# Substitutions in a nanobody against a MaoC family dehydratase

The target is a MaoC family dehydratase from Eubacteriales Family XIII. Incertae Sedis.

Target sequence: MGDIRNFRVGDKAAIKQKVTKQIIEDYADLSGDRNPIHMDIKYAEKTVFGERIAHGLFCQALVSNVIGNKLPGEGAILLTERINYKKPVYIGDEIQCVCEIKEVRPAKNQCLVAFDCINQLEECVLDGEALVLLL

Starting nanobody, numbered sequentially like the target: EVQLVESGGGLVQAGGSLRLSCAASGFTLSNYRMTWYRQAPGKEREWVAAISSGGSTDYADSVKGRFTISRDNSKNTVYLQMNSLKPEDTAVYYCNVRIFRGLYDVDNYWGQGTQVTVSS

Predicted complex (target, then binder):
Amino acid sequence: MGDIRNFRVGDKAAIKQKVTKQIIEDYADLSGDRNPIHMDIKYAEKTVFGERIAHGLFCQALVSNVIGNKLPGEGAILLTERINYKKPVYIGDEIQCVCEIKEVRPAKNQCLVAFDCINQLEECVLDGEALVLLL
Amino acid sequence: EVQLVESGGGLVQAGGSLRLSCAASGFTLSNYRMTWYRQAPGKEREWVAAISSGGSTDYADSVKGRFTISRDNSKNTVYLQMNSLKPEDTAVYYCNVRIFRGLYDVDNYWGQGTQVTVSS
Repeated sequence: MGDIRNFRVGDKAAIKQKVTKQIIEDYADLSGDRNPIHMDIKYAEKTVFGERIAHGLFCQALVSNVIGNKLPGEGAILLTERINYKKPVYIGDEIQCVCEIKEVRPAKNQCLVAFDCINQLEECVLDGEALVLLL
Repeated sequence: EVQLVESGGGLVQAGGSLRLSCAASGFTLSNYRMTWYRQAPGKEREWVAAISSGGSTDYADSVKGRFTISRDNSKNTVYLQMNSLKPEDTAVYYCNVRIFRGLYDVDNYWGQGTQVTVSS
């Protein structure tokens, strides 16, 4: 089961998710992250964002969804990752998370996965790379 | 070039209605979050309502149930329908769009504003 040699450089997978007010509330409940930039319109309206923004790690949860369910999928364990936050994400945005295998390491049963989260304007809101072990 | 032009303000008695319009040019309005703000004399500008690119709406508690934000993509225009107006709604109303090039790198566009005056 779980053989990284079944995957090739350039293999891709993606999901798409609309950002809802309920998702932001659910993430705050799950994580305990109630930073007013996400939760309090009176606070957020005074910021450069002018409105509440989604938790950055919510977009990373979409990356985790792709890695764990699709590429490489079952048995995938995240070892390390580098994440760059590029643009704010608002309630009502539609986010497509795309993952691509950039390197396969058969001796360690690992791969390097690049990821990009792209909004409805085809703008990158988050990118990075993850080192993934396949069990 | 991005421009926003508000219209539809005026003097109205309490309990009355007005419909504000914000005509946008230089960008496709439906691709962006559009926001109404207002500023009463001597007060800070405050957030009133927003419509997302997907059409989801949200409102400040003070206007919820009375105001409705909407848009007409064919006219590149966003609207604010204001019903059951109160003297507290007296303000200059501004239309806004923020276009981000990076996390903190934003072009923040405002219209000139339209005055709403609600008399008792």

All structures and binding changes described here are computational predictions, not experimental observations.

## 1. R33V

Arg33, in the binder's CDR1, lies against the target's Glu51 and Tyr90, forming a salt bridge with Glu51 and a hydrogen bond to the Ile91 backbone. What happens when valine replaces it?

The mutant ranks better and becomes the incumbent. Val33 still touches Glu51 and Tyr90, without the polar bonds. Nearby, the binder's Ser53 trades its hydrogen bond to target Gln120 for one to the Gly92 backbone. A compact side chain may let the neighboring loops settle more comfortably.

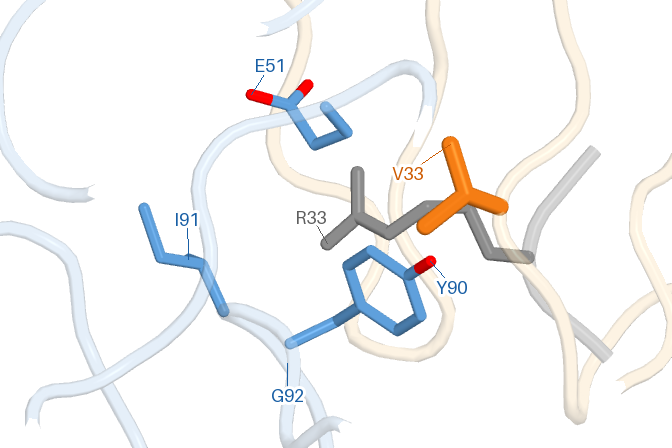
R33V beside target Glu51, Tyr90, Ile91 and Gly92, with the old side chain gray, the new one orange and target residues blue. Throughout, dashed lines are the polar contacts of just the one model drawn; the text goes by what most predictions agree on, which may be fewer bonds.

## 2. F100R

In CDR3, Phe100 rests against the target's Val48, Phe49, Pro88 and Tyr90, and its backbone hydrogen-bonds to Lys87. How does arginine fare here?

It is predicted to be strongly deleterious, so Phe100 stays. Arg100 gains a salt bridge with target Asp93 and a hydrogen bond to the Pro88 backbone, but loses Val48, Phe49 and the bond to Lys87. The new polar bonds apparently cannot replace a ring on this largely nonpolar patch.

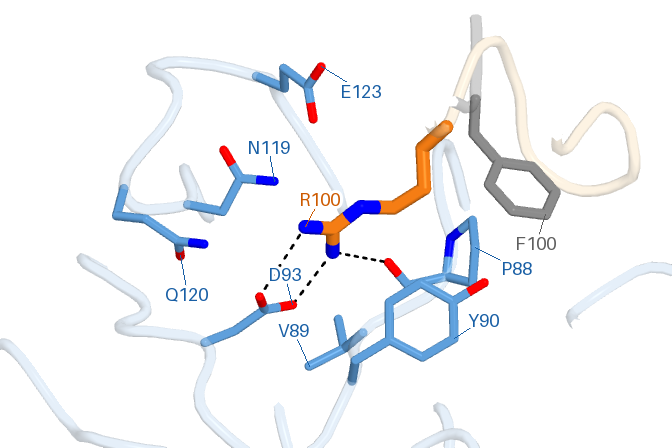
F100R with target Pro88, Tyr90 and Asp93.

## 3. N31G

Asn31 of CDR1 touches the target's Gln120 and Leu121, and hydrogen-bonds to Gln120 through its backbone. What if its side chain is removed?

By the model, the mutant is more likely to bind, and it takes over as the incumbent. Gly31 keeps only the backbone bond. Lost contacts do not explain a gain, though glycine may allow a more relaxed loop conformation.

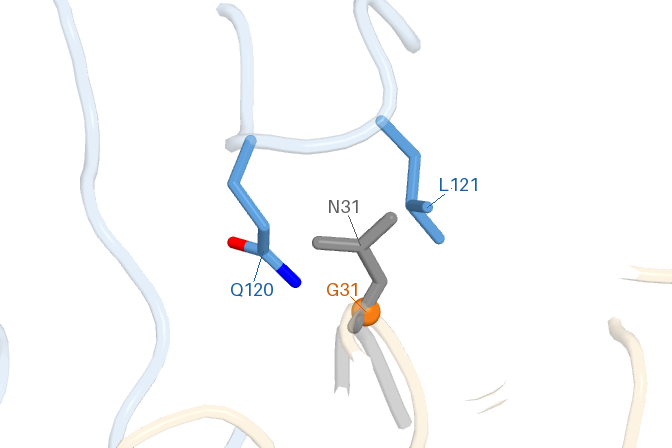
N31G with target Gln120 and Leu121.

## 4. G54V

Gly54, in CDR2, only grazes the target's Lys18 and Gly92. What does a valine do in that space?

The mutant ranks far worse and is dropped. Val54 does make contact with Gly92, so the cost may lie within the binder: a branched residue cannot easily adopt the backbone angles that glycine allows in a turn.

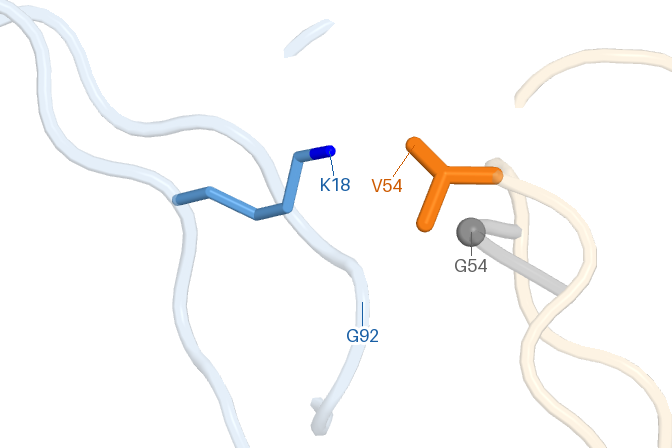
G54V with target Lys18 and Gly92.

## 5. F100D

The binder's Phe100 sits against the target's Phe49, Pro88 and Tyr90. What about a short, acidic aspartate?

The model finds this mutant much less likely to bind, and phenylalanine remains. Asp100 touches Lys87 and Pro88 but leaves both aromatic residues. The binder shifts, losing the bond from its Arg98 to the target's Val48 backbone and the salt bridge from its Asp61 to target Lys42. With either charge faring poorly, the hydrophobic ring probably anchors the loop.

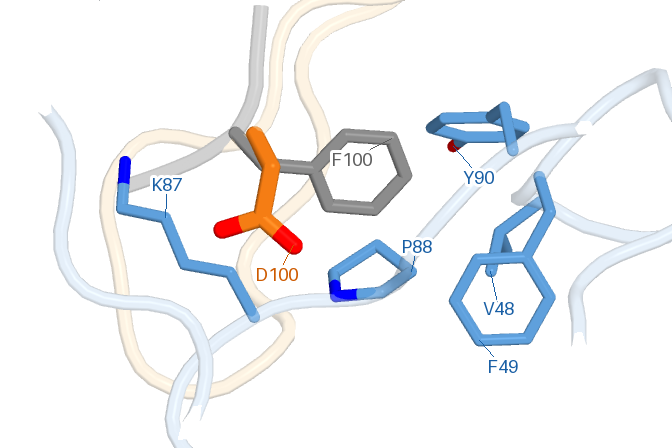
F100D with target Phe49, Lys87, Pro88 and Tyr90.

## 6. S52L

Ser52 of CDR2 scarcely reaches the target's Ile91 and Gly92. How does the larger, nonpolar leucine compare?

The substitution is predicted to be beneficial and joins the incumbent. Leu52 nestles against Ile91 and Glu51, probably covering surface that serine left bare. In CDR3, the binder's Leu103 also moves from target Pro88 to Tyr85.

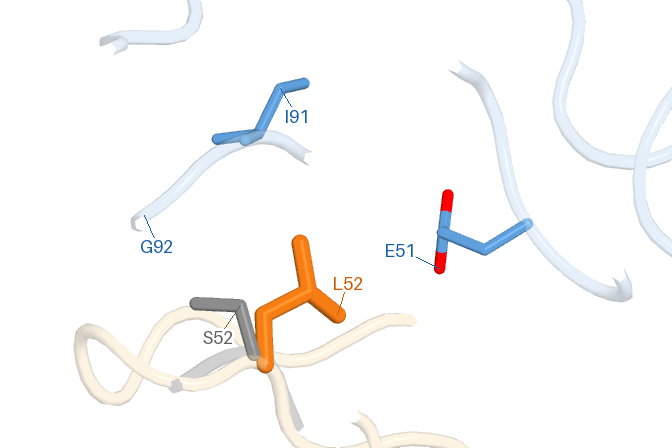
S52L with target Glu51, Ile91 and Gly92.

## 7. L52R

The binder's Leu52 now contacts target Glu51 and Ile91. What follows if it becomes arginine?

This ranks worse, so leucine is kept. The arginine retains both contacts and forms a salt bridge with Glu51, but comes close to the target's own positive Lys21 and Arg52. The binder's Ser53 also loses hydrogen bonds to target Gly92 and Asp93. Repulsion and a disturbed loop likely outweigh the salt bridge.

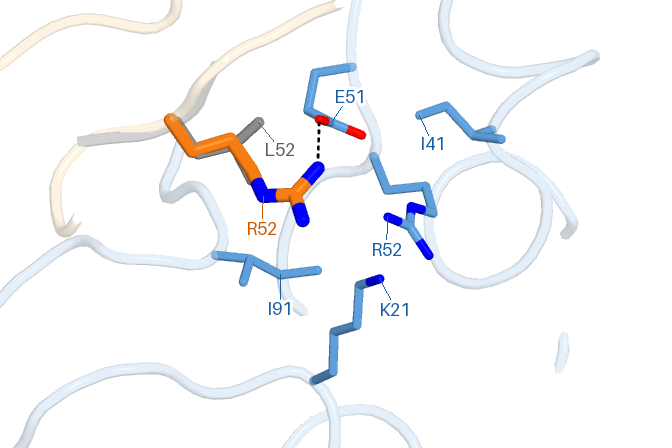
L52R with the target's Lys21, Glu51, Arg52 and Ile91.

## 8. L52N

Asparagine is close to leucine in size, but polar. How does it do in Leu52's place against target Glu51 and Ile91?

It is predicted to be harmful, and Leu52 stays. Asn52 hydrogen-bonds to the Ile91 backbone but gives up the close packing against both residues. Taken with serine and arginine, this suggests that the position prefers uncharged, nonpolar bulk.

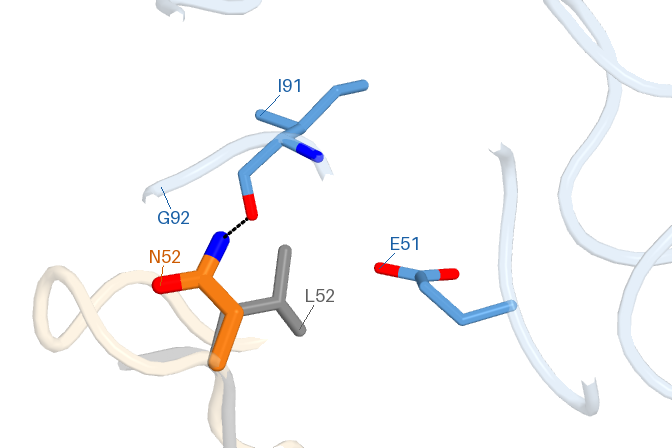
L52N with target Glu51, Ile91 and Gly92.

## 9. S56T

Ser56, in CDR2, just brushes the target's Ile91. Does the extra methyl group of threonine matter?

The change is predicted to be neutral and is not carried forward. Thr56 is equally marginal to Ile91, so the interface probably registers little difference.

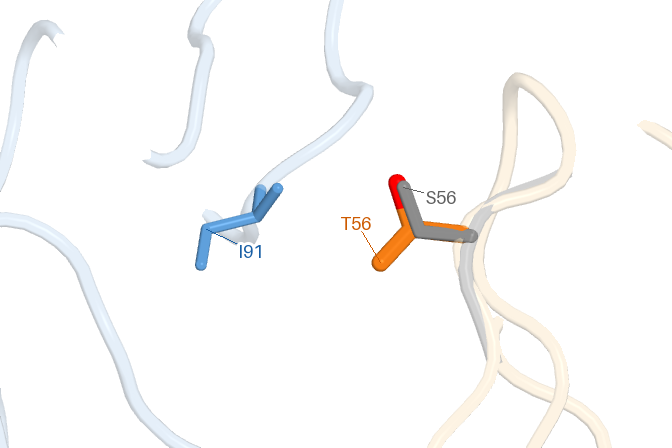
S56T with target Ile91.

## 10. L103G

Leu103 of CDR3 leans on the target's Tyr85 and Lys87 and makes a backbone-to-backbone hydrogen bond with Lys86. What is the effect of glycine here?

The mutant is less likely to bind, by the model, and the incumbent stands. The backbone bond survives, but the side-chain contacts go. The binder's Tyr104 picks up target Lys87 and Pro88, while its Phe100 loses Tyr90. A side chain at 103 seems to help hold the loop in place.

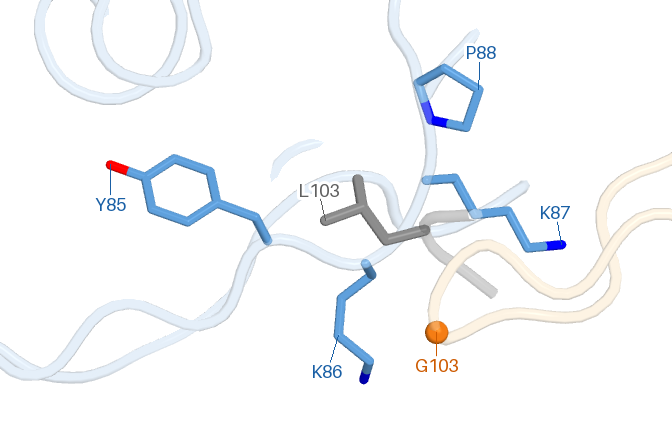
L103G with target Tyr85, Lys86, Lys87 and Pro88.

## 11. V33R

In the incumbent, Val33 touches only the target's Tyr90. With Gly31 and Leu52 now present, what does restoring arginine do?

It is predicted to be very harmful, so valine remains. Arg33 recovers its salt bridge to Glu51 and its bond to the Ile91 backbone. However, the binder's Leu52 loses Glu51, and its framework Trp47 loses target Ile41 and Glu45. The long side chain probably crowds its neighbors out of better contacts.

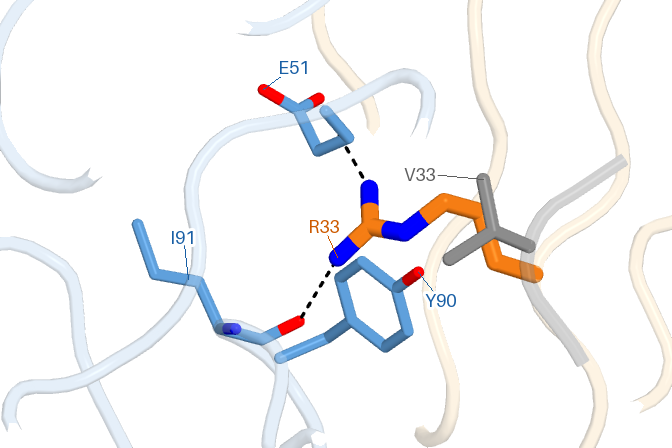
V33R with target Glu51, Tyr90 and Ile91.

## 12. L103Y

Again the binder's Leu103 lies against target Tyr85 and Lys87. What changes with an aromatic tyrosine?

The mutant ranks about the same, and leucine is retained. Tyr103 keeps the backbone bond and spreads across Phe49, Tyr85, Lys86, Lys87 and Pro88. Glycine's result suggests that a side chain is needed, but bulk beyond leucine appears to add little.

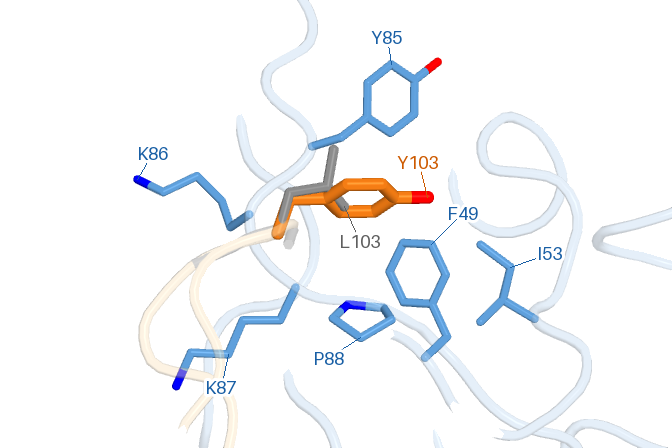
L103Y with target Phe49, Tyr85, Lys86, Lys87 and Pro88.

## 13. S56M

The binder's Ser56 remains at the fringe of target Ile91. What does a long, flexible methionine make of this position?

It is predicted to be harmless but no help, so serine stays. Met56 reaches both Lys21 and Ile91. Perhaps these edge contacts only repay the cost of ordering a flexible chain.

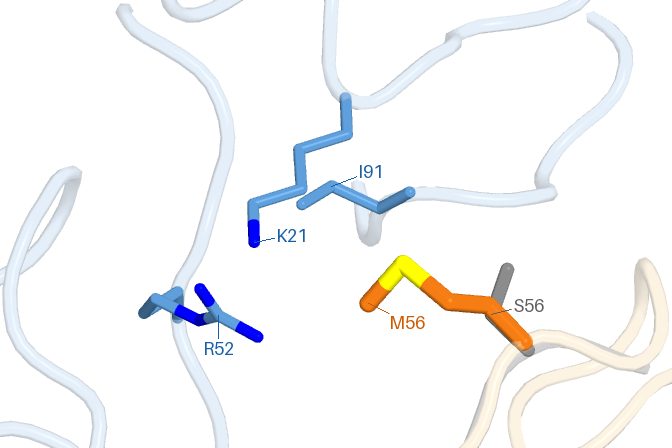
S56M with target Lys21 and Ile91.

## 14. R98S

Arg98, in CDR3, hydrogen-bonds to the target's Val48 backbone and lies along Phe49 and Gly50. What happens when it is shortened to serine?

The mutant ranks much worse and is set aside. Ser98 hardly reaches Val48, and both the hydrogen bond and the packing disappear. Arginine's length and polar tip seem well matched to this target loop.

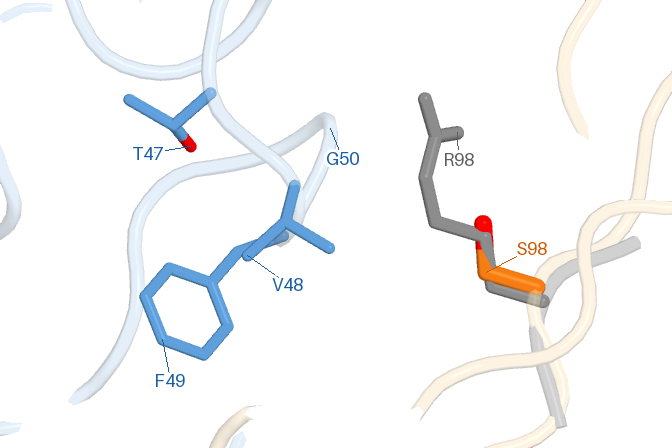
R98S with target Val48, Phe49 and Gly50.

## 15. D58L

Asp58 of CDR2 touches the target's Ile41 and forms a salt bridge with its Arg52, while sitting near the like-charged Glu51. How does uncharged leucine fare among them?

The model predicts a strongly deleterious effect, and aspartate is kept. Leu58 preserves only the Ile41 contact. The salt bridge is probably worth much more than relief from the nearby negative charge.

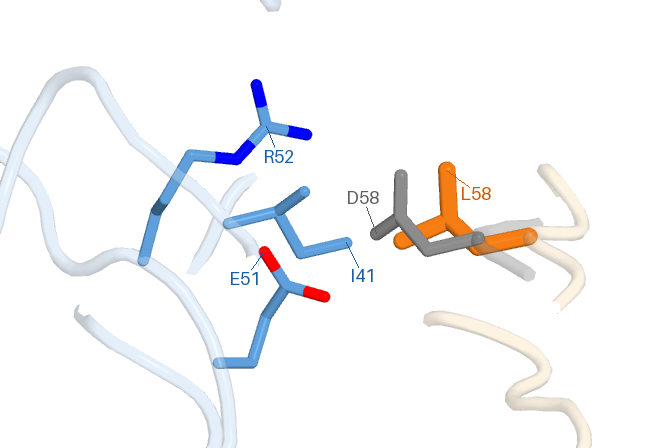
D58L with the target's Ile41, Glu51 and Arg52.

## What the target wants from a binder

The best design carries N31G/R33V/S52L and ranks far better than the start, with a confidently predicted interface.

Final sequence: EVQLVESGGGLVQAGGSLRLSCAASGFTLSGYVMTWYRQAPGKEREWVAAILSGGSTDYADSVKGRFTISRDNSKNTVYLQMNSLKPEDTAVYYCNVRIFRGLYDVDNYWGQGTQVTVSS

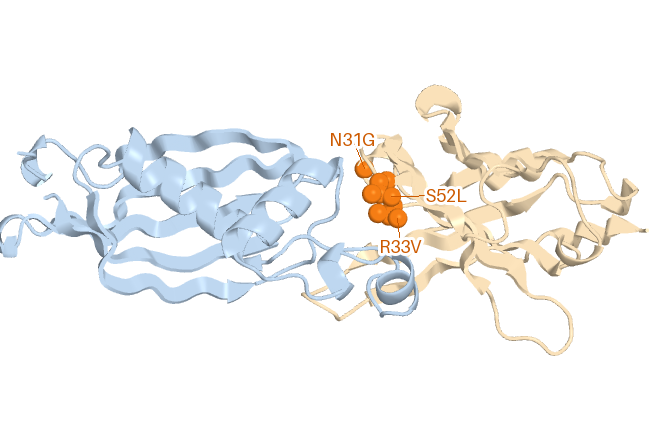
The final complex, with the target pale blue, the binder pale orange and the side chains that differ from the start as orange spheres.

The predictions favor a CDR3 with an aromatic ring at 100 against the target's Phe49, Pro88 and Tyr90, an arginine at 98 reaching the Val48 backbone, and leucine or tyrosine at 103 beside Tyr85 and Lys87. In CDR2 they favor nonpolar leucine at 52 against target Ile91, glycine at 54, and aspartate at 58 paired with the target's Arg52, while position 56 is tolerant. In CDR1 they favor small residues: glycine at 31 and valine at 33.

They disfavor charge at 100, short side chains at 98 and 103, valine at 54, a polar residue at 52 and loss of the acid at 58. They also disfavor arginine at 33 or 52, where a salt bridge to target Glu51 appears to cost more than it returns.